# Point mutations in a minibinder against an ABC transporter ATP-binding protein

The starting design is a 70-residue minibinder that lays two helices against the ATP-binding protein of a branched-chain amino acid ABC transporter from Actinomycetota. The target sequence may cover only one domain of that protein.

Target sequence: MYSGYAGVAMVRDLNLTVHAGEIVALLGPNGAGKTTTLLTTSGLNPVMKGDIRVFGRSVRGRPAHRAPREGLAHVLEDRSLFYQLTVAENLRLAAARSKGDLARALSYFPALEPLLGRRAGLLSGGEQQMLAMARALTSKPRLLMVDEMSLGLAPVIVERLLPVLRRIVDDTGAGVLLVEQHVHLALEVADRAAVLVHGDLVASGTTAEIAGRAAALESTYFGAGAGAETGAETDADTGAVTDTGAVTDTGAGAVIDAGAPTGAGARPDGPEADLDELEGSR

Starting binder: GFYEEFSALMARQDAEAKAALQEFYDLVDGLDQQGDDSDEAWDMLEAGWQKLEVLFAAQEKEKNDFLANN

Predicted complex (target, then binder):
Amino acid sequence: MYSGYAGVAMVRDLNLTVHAGEIVALLGPNGAGKTTTLLTTSGLNPVMKGDIRVFGRSVRGRPAHRAPREGLAHVLEDRSLFYQLTVAENLRLAAARSKGDLARALSYFPALEPLLGRRAGLLSGGEQQMLAMARALTSKPRLLMVDEMSLGLAPVIVERLLPVLRRIVDDTGAGVLLVEQHVHLALEVADRAAVLVHGDLVASGTTAEIAGRAAALESTYFGAGAGAETGAETDADTGAVTDTGAVTDTGAGAVIDAGAPTGAGARPDGPEADLDELEGSR
Amino acid sequence: GFYEEFSALMARQDAEAKAALQEFYDLVDGLDQQGDDSDEAWDMLEAGWQKLEVLFAAQEKEKNDFLANN
């Protein structure tokens, strides 16, 4: 998958799969293309080259609201809460929008119950993160994407939130795509991880494989402000797994595949020949 | 005074928020009663959601402007 902004590829040759019941971490320093990857998966940015399939369906040429309707939830980096509204009002409004389950969502974050009458803007950062996640859960998502869950939070708060992600996955069968810049924190919860630096995938594998390399990856790519070259190729795809909306099927929540640039890619709505090369993105 | 003016601002914003929320809930209820799951229905929900976002951004700016000037 290639994606970017204003005709410039911010993410190049990314291959990633998120299975139902699985937590996958997308790691990298700021500016690595992590947020662009999530925005492209949500249909908010166009796919420049390759394809993204969510629930077995390509995002190319589809309205952005189709994926949320089918069970995609995206917790944005800025959380995008209605800060003037109470916790209860934020949750009720989201549940109304999605015809969702407020009580189930709130059950994952019992610390919000005494706060229901409090304006979201008066919450701590950790409480705002819980609210953003609870709001996303009202729709009973099949794929939950979380952008920078740890942003601006003390490590002890993040450590309290991480087990909740695992519980959500175990209870609901949802897939999770977790964007983080803190390698060790993400690896405490993820089943697999991919490391993105300057738009290039530099490592991918199981949590165990990445954990064995965590110190080297942090030293080389994260601590230096991501100055390392990032032309690494990776085949993070664990096999073509397509989720067609059946919870008993092969279980893939999303497939991000950059293989299409050779003209062999499946793009149901567009010509394939105009994306034969990296330079063709302008 | 300041507290009286700020209290009046917050009361007006609360009334505006309640009206906007009710309008959004009425949209949702209308679509639900019709069983309308079309792309047009989803576009209406998105437009309604964006209308809430615009209102609350404007309210936050107005509040911050008031506090900065007093």
């Amino acid at each position: 998958m290639y994606s970017g902004y204003a005709g410039v590829a911010m993410v190049r040759d990314l291959n990633l799969t998120v299975h139902a019941g699985e937590i996958v971490a997308l790691l990298g320093p700021n500016g690595a293309g992590k947020t662009t990857t999530l925005l492209t998966t949500s249909g908010l940015n166009p796919v420049m080259k390759g394809d993204i399939r969510v629930f077995g369906r390509s995002v190319r040429g589809r309205p952005a609201h189709r994926a949320p309707r089918e069970g995609l939830a995206h917790v944005l980096e800025d959380r995008s809460l209605f800060y003037q509204l109470t916790v209860a009002e934020n949750l009720r409004l989201a549940a109304a929008r999605s015809k969702g389950d407020l009580a189930r969502a709130l059950s994952y974050f019992p610390a919000l119950e005494p706060l229901l009458g409090r304006r979201a803007g008066l919450l701590s950062g950790g409480e705002q993160q819980m609210l953003a996640m609870a709001r996303a859960l009202t729709s009973k998502p099949r794929l939950l994407m979380v952008d920078e869950m740890s942003l601006g939070l003390a490590p002890v708060i993040v450590e309290r939130l991480l087990p909740v992600l695992r519980r959500i996955v175990d209870d609901t069968g949802a897939g999770v795509l977790l964007v983080e810049q803190h390698v060790h924190l993400a690896l405490e919860v993820a089943d697999r991880a991919a490391v993105l630096v300057h738009g290039d995938l530099v490592a991918s594998g199981t949590t165990a494989e990445i954990a064995g390399r965590a110190a080297a990856l942090e030293s080389t790519y994260f601590g230096a402000g991501a100055g390392a070259e990032t032309g690494a190729e990776t085949d993070a795809d664990t096999g073509a797994v397509t989720d067609t909306g059946a919870v008993t099927d092969t279980g893939a929540g999303a497939v991000i595949d950059a293989g299409a640039p050779t003209g062999a890619g499946a793009r149901p709505d567009g010509p394939e020949a105009d994306l034969d090369e990296l330079e063709g993105s302008r | 005074g300041f507290y009286e003016e700020f209290s009046a601002l917050m009361a007006r914003q609360d009334a505006e928020a309640k009206a906007a929320l009710q309008e959004f809930y009425d949209l949702v209820d209308g679509l639900d009663q019709q069983g309308d799951d079309s792309d047009e229905a989803w576009d209406m929900l998105e437009a309604g959601w964006q209308k809430l976002e615009v209102l609350f951004a404007a309210q936050e700016k107005e509040k911050n402007d008031f506090l900065a000037n007093n």

Binding has not been measured, and every structure and outcome here is a computed prediction.

In the middle of the interface, binder Leu21, Phe24 and Tyr25 on helix 1 and Trp49 and Leu52 on helix 2 gather around Leu93, which lies on a target helix. To one side, binder Phe56 rests against the target loop carrying Phe82, Gln84 and Leu85. Acidic binder residues meet basic target residues around this patch: Asp14 pairs with Arg119, Asp32 with Lys99, Asp39 with Arg66 and Arg69, and Glu46 with Arg97.

Each trial makes one mutation in the current lead, meaning the best design so far, and is compared with it.

## Trial 1: V28F

Once V28F is introduced, the predicted interaction with the target weakens. Val28, on binder helix 1, sits against target Ala96, and phenylalanine reaches no new partner despite its size. Nearby, binder Tyr25 loses target Ala96, and binder Asp37 loses its backbone hydrogen bond to target Arg69. Target Lys99 leaves binder Asp32 for Asp36, Asp37 and Trp42. The ring probably crowds a spot suited to a small side chain. The starting design remains the current lead.

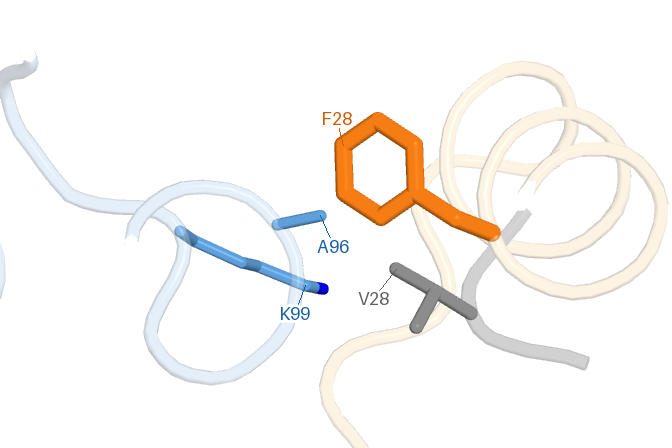
V28F beside target Ala96 and Lys99, with the old side chain in gray, the new one in orange and target residues in blue. Dashes in these pictures mark polar contacts in a single prediction; the discussion ignores those that don't recur across predictions.

## Trial 2: E60D

E60D in the binder is expected to leave affinity for the target about where it is. Glu60, on binder helix 2, only grazes target Gln84, and aspartate does the same. Shortening the side chain while keeping its charge seems to matter little at this edge of the interface. The mutation is not kept.

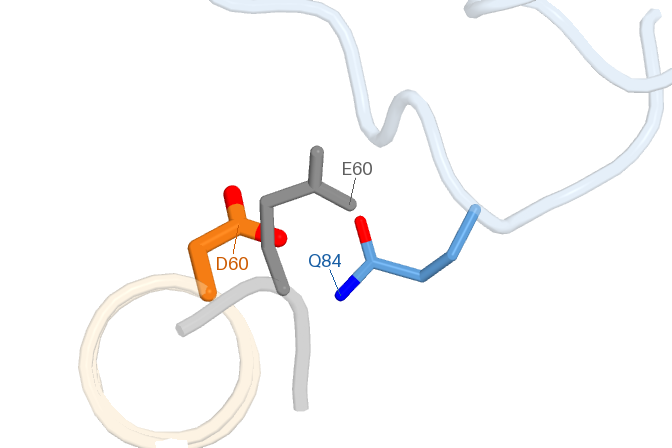
E60D in the binder, shown with target Gln84.

## Trial 3: L45I

Provided L45I is present, the binder's hold on the target is predicted to tighten. Leu45, on binder helix 2, hardly reaches target Arg97, whereas isoleucine settles against it. Binder Leu21 also gains contact with target Glu89. Isoleucine is the same size as leucine but branches closer to the backbone, which may fit it better to the nonpolar stem of the arginine. The L45I variant becomes the current lead.

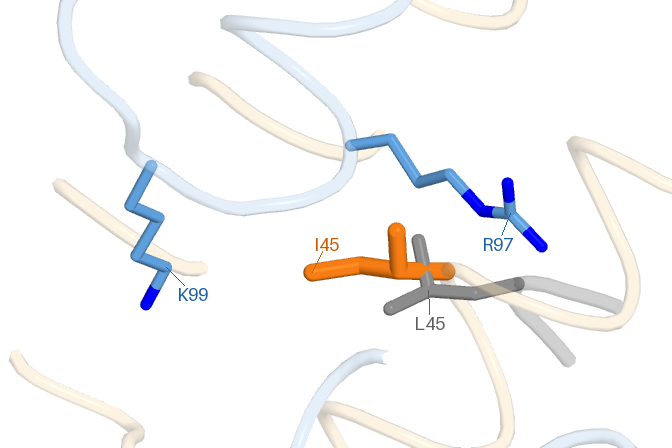
L45I in the binder, shown with target Arg97 and Lys99.

## Trial 4: L52W

The L52W form of the binder is predicted to grip the target less tightly. Leu52, on binder helix 2, touches target Leu93, and tryptophan extends that contact to Phe82 and Leu85. Elsewhere, however, the salt bridge from binder Asp14 to target Arg119 disappears, as do the hydrogen bond from binder Asp43 to target His65 and the contact of binder Leu21 with target Glu89. Such widely spaced losses suggest that the bulky indole shifts how the whole binder sits. Leu52 stays.

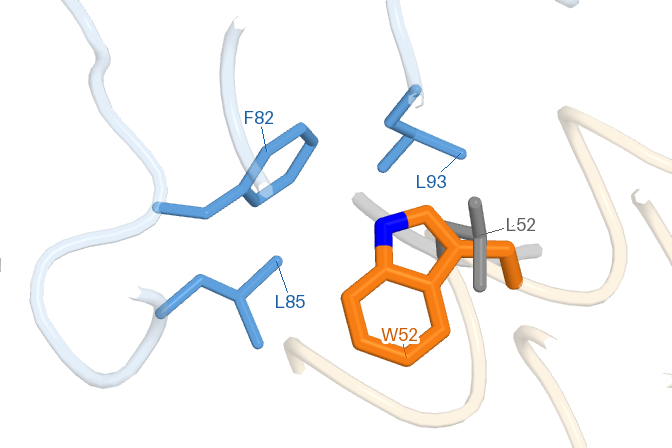
L52W in the binder, with target Phe82, Leu85 and Leu93.

## Trial 5: F24I

With F24I introduced, the modelled interaction weakens sharply. Phe24, on binder helix 1, spans target Leu93 and Arg97. Isoleucine keeps only Leu93, and the hydrogen bond between binder Asp43 and target His65 is lost as well. A flat aromatic ring can lie along both a leucine and an arginine, and the shorter, branched replacement apparently cannot cover that surface even though it is hydrophobic. The current lead keeps Phe24.

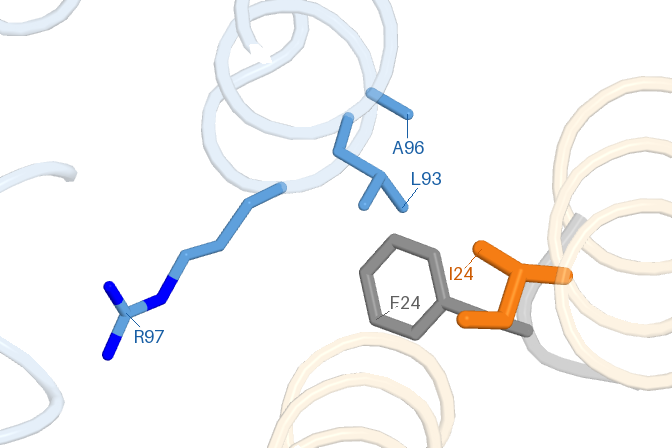
F24I in the binder, with target Leu93, Ala96 and Arg97.

## Trial 6: D39W

D39W is expected to leave the binder's affinity essentially intact. In the current lead, Asp39 near the start of helix 2 forms a salt bridge with target Arg69. Tryptophan instead lies across target Arg66, Arg69 and Glu70, while binder Asp43 gains packing against target His65. The added surface contact may roughly repay the lost charge pair. With no clear advantage, the mutation is set aside.

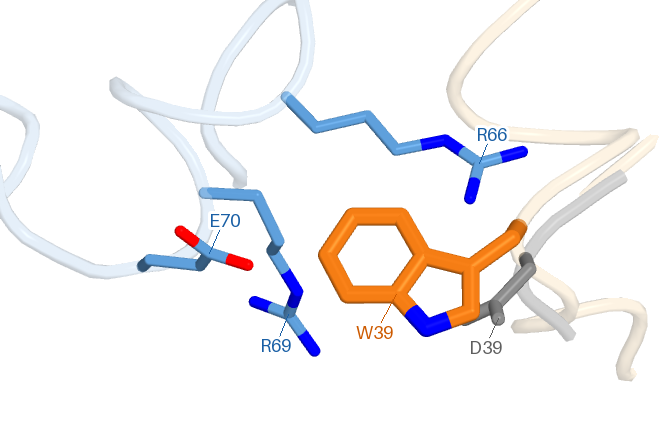
D39W in the binder, alongside target Arg66, Arg69 and Glu70.

## Trial 7: W49M

With W49M present, the binder's predicted hold stays about the same. Trp49, on binder helix 2, contacts target Phe82, Leu93, Ala94 and Arg97. Methionine retains all but Ala94, and a salt bridge appears between binder Lys18 and target Glu89. A long, flexible nonpolar side chain seems able to do much of the indole's work, perhaps helped by the new charge pair. The current lead retains Trp49.

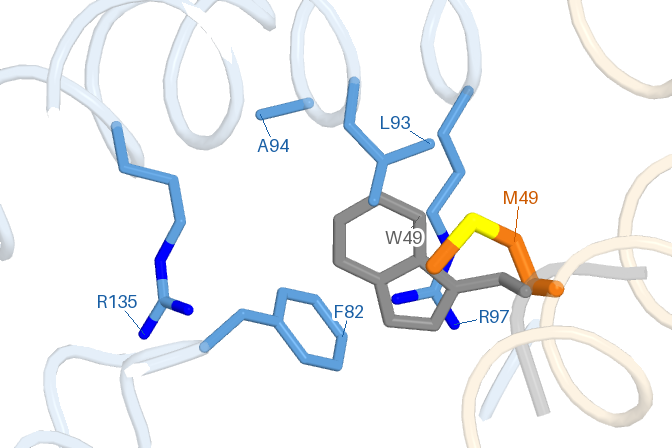
W49M in the binder, with target Phe82, Leu93, Ala94, Arg97 and Arg135.

## Trial 8: E46P

The E46P form grips the target less tightly in the prediction. Glu46, on binder helix 2, leans against target His65 and forms a salt bridge with Arg97. Proline keeps the histidine contact but has no charge to offer the arginine. Binder Trp42 also loses target Ser98, although binder Leu52 gains target Phe82. The missing salt bridge is a likely cause, and proline may also strain the helix because it lacks a backbone amide hydrogen. This trial cannot separate those effects. Glu46 stays.

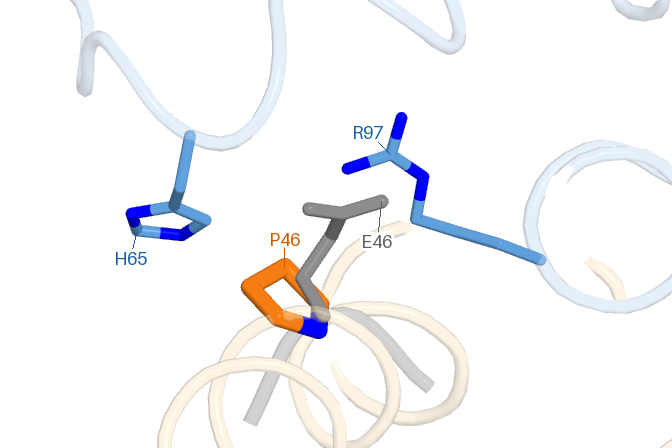
E46P in the binder, shown with target His65 and Arg97.

## Trial 9: L21K

Once L21K is introduced, the computed interaction strengthens. Leu21, on binder helix 1, lies against target Leu85, Glu89 and Leu93. Lysine preserves all of these contacts and adds a salt bridge to Glu89. The position borders both nonpolar and acidic surface, so the likely explanation is that lysine's hydrocarbon stem stands in for leucine while its amino group pairs with the glutamate. The current lead now carries L45I and L21K.

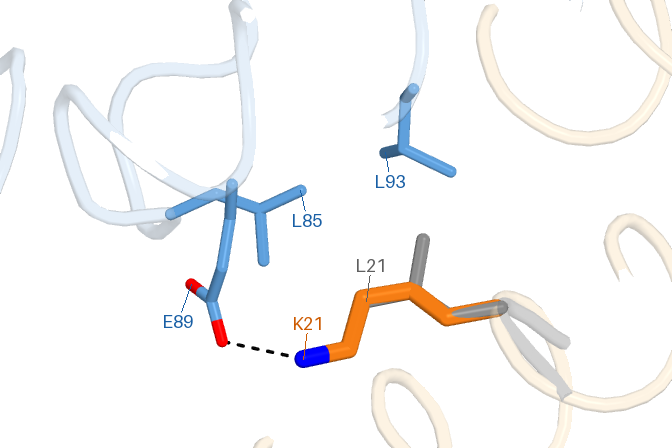
L21K in the binder, with target Leu85, Glu89 and Leu93.

## Trial 10: F24L

F24L in the binder is expected to lower affinity for the target greatly. In the current lead, Phe24 covers target Leu93, Ala96 and Arg97. Leucine makes only a glancing contact with Leu93 and loses the others. Together with the isoleucine result, this suggests that the position depends on the reach and flat shape of the ring, beyond simple hydrophobicity. The mutation is dropped.

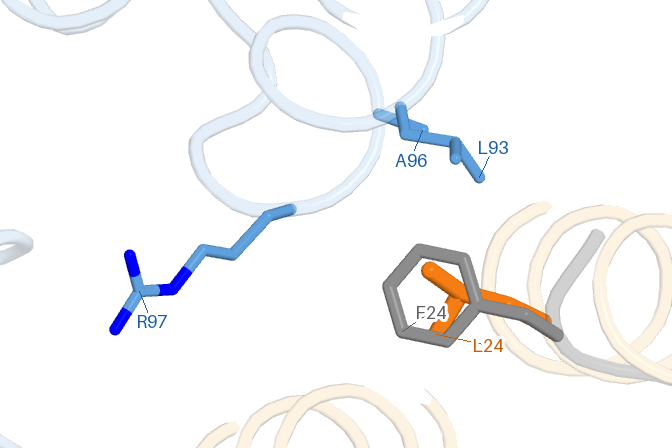
F24L in the binder, alongside target Leu93, Ala96 and Arg97.

## Trial 11: D39T

Provided D39T is present, the binder's hold is predicted to remain much as it is. Threonine gives up the salt bridge from binder Asp39 to target Arg69 and only brushes target Arg66. Asp37, in the binder's connecting loop, forms its own salt bridge with Arg69, which may compensate. Position 39 thus appears to accept both small and large substitutes. The current lead is unchanged.

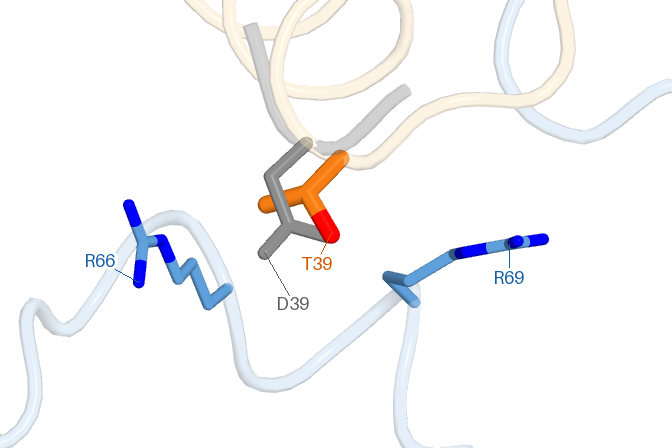
D39T in the binder, shown with target Arg66 and Arg69.

## Trial 12: Y25W

The Y25W form of the binder has a looser predicted grip on the target. Tyr25, on binder helix 1, rests on target Leu93 and Ala96. Tryptophan keeps both and adds target Arg92, while binder Leu52 picks up target Phe82. The contacts do not explain the decline, since none is lost, though the larger ring may fit less comfortably. Tyr25 stays.

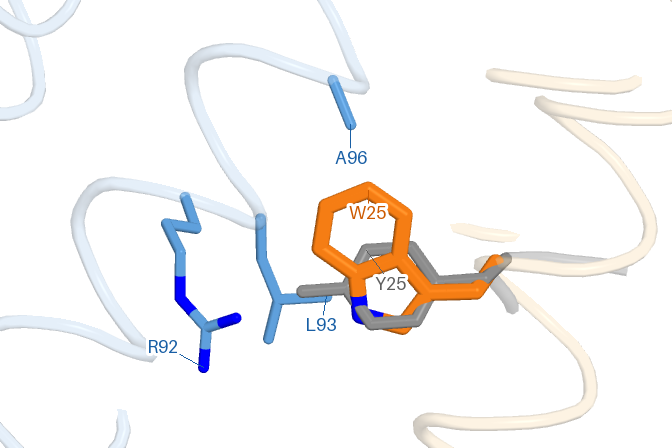
Y25W in the binder, with target Arg92, Leu93 and Ala96.

## Trial 13: D65E

After D65E is introduced, the modelled interaction persists with little change. Position 65 lies toward the far end of binder helix 2, where neither aspartate nor glutamate makes a lasting contact with the target. A slightly longer side chain of the same charge presumably has nothing to engage there. The mutation is not carried forward.

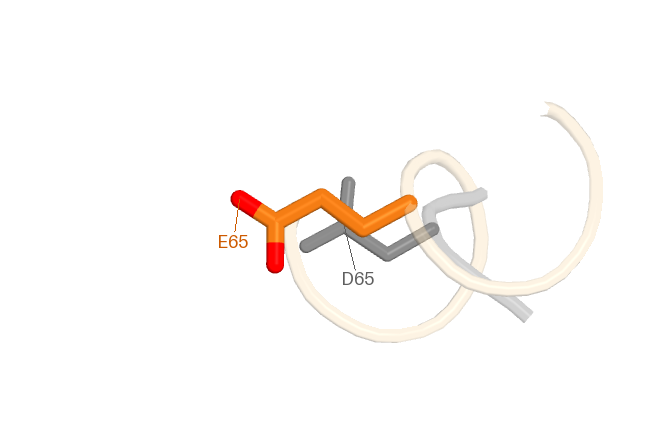
D65E in the binder, with no target residue near enough to be drawn.

## Trial 14: F24Q

F24Q is expected to lower affinity for the target by a wide margin. Glutamine at binder position 24 touches target Leu93 but gives up Ala96 and Arg97. Binder Tyr25 also loses target Ala96, and target Gln84 trades its hydrogen bond with binder Gln59 for one with Gln13. New contacts from binder Trp49 to target Arg135 and from binder Leu52 to target Phe82 do not make up the difference. Every replacement tried for Phe24 loses Arg97, which points to the ring's coverage of this target helix as the important feature. The current lead keeps Phe24.

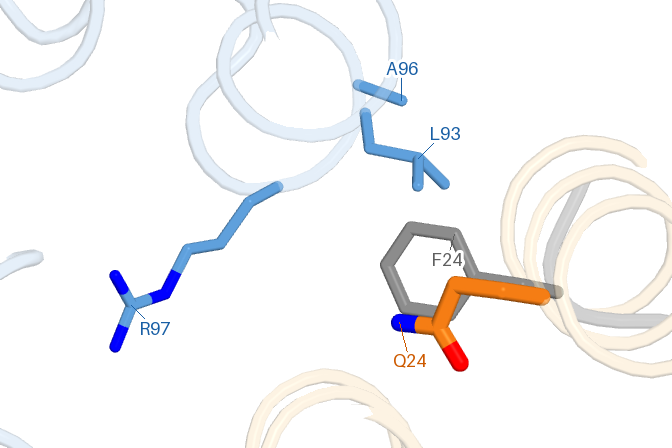
F24Q in the binder, shown with target Leu93, Ala96 and Arg97.

## Trial 15: E60Q

With E60Q present, the binder's computed hold is about as firm as before. Binder Glu60 skims target Tyr83 and Gln84, and glutamine keeps the same marginal contact. Removing the charge seems to matter as little as shortening the side chain, as expected for a peripheral position. The current lead stands.

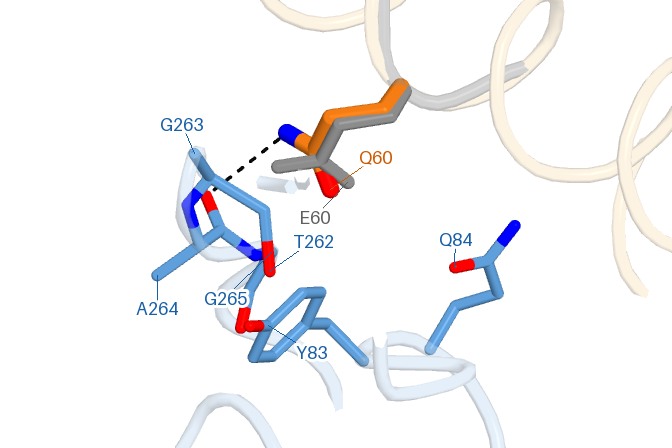
E60Q, with the old binder laid onto the new pose and target Tyr83, Gln84 and Thr262 through Gly265 drawn.

## The final design

The best design overall combines L45I and L21K. It ranks far above the starting design in predicted binding, and its interface is modelled with confidence.

Final binder: GFYEEFSALMARQDAEAKAAKQEFYDLVDGLDQQGDDSDEAWDMIEAGWQKLEVLFAAQEKEKNDFLANN

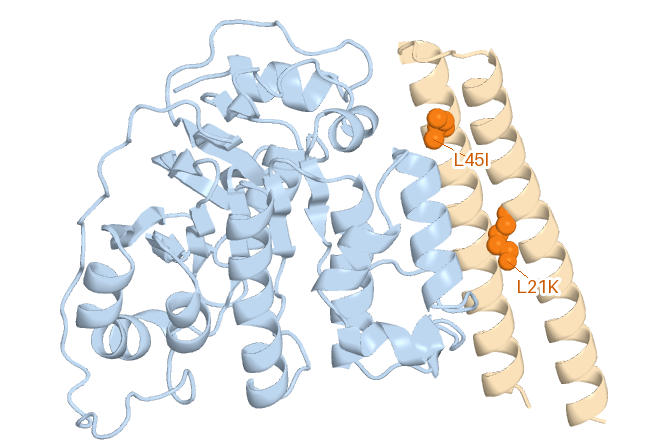
The whole final complex, with the target in pale blue, the binder in pale orange and the side chains that differ from the start as orange spheres.

## What this target wants from a binder

The predictions favor a closely fitted nonpolar cluster around target Leu93, bordered by complementary charges. The most sensitive binder position tested is 24, where phenylalanine spans target Leu93, Ala96 and Arg97, and where isoleucine, leucine and glutamine all fare far worse. Position 21 favors lysine, which keeps nonpolar contact while pairing with target Glu89. Target Arg97 appears best served by both packing and charge, supplied by binder Ile45 and Glu46 alongside Phe24. Binder position 49 accepts either tryptophan or methionine.

The final model also retains binder Phe56 against the target loop at Phe82, and salt bridges from binder Asp14 and Asp32 to target Arg119 and Lys99, although no trial mutates these residues. Binder positions 39, 60 and 65 tolerate the substitutions tried without clear gain.

The predictions disfavor proline at binder position 46 and extra bulk around the central cluster, where Tyr25, Val28 and Leu52 each outrank a larger aromatic replacement. Touching more of the target is not enough by itself. The favored mutations keep roughly the same side-chain volume and improve the local fit or add a matching charge.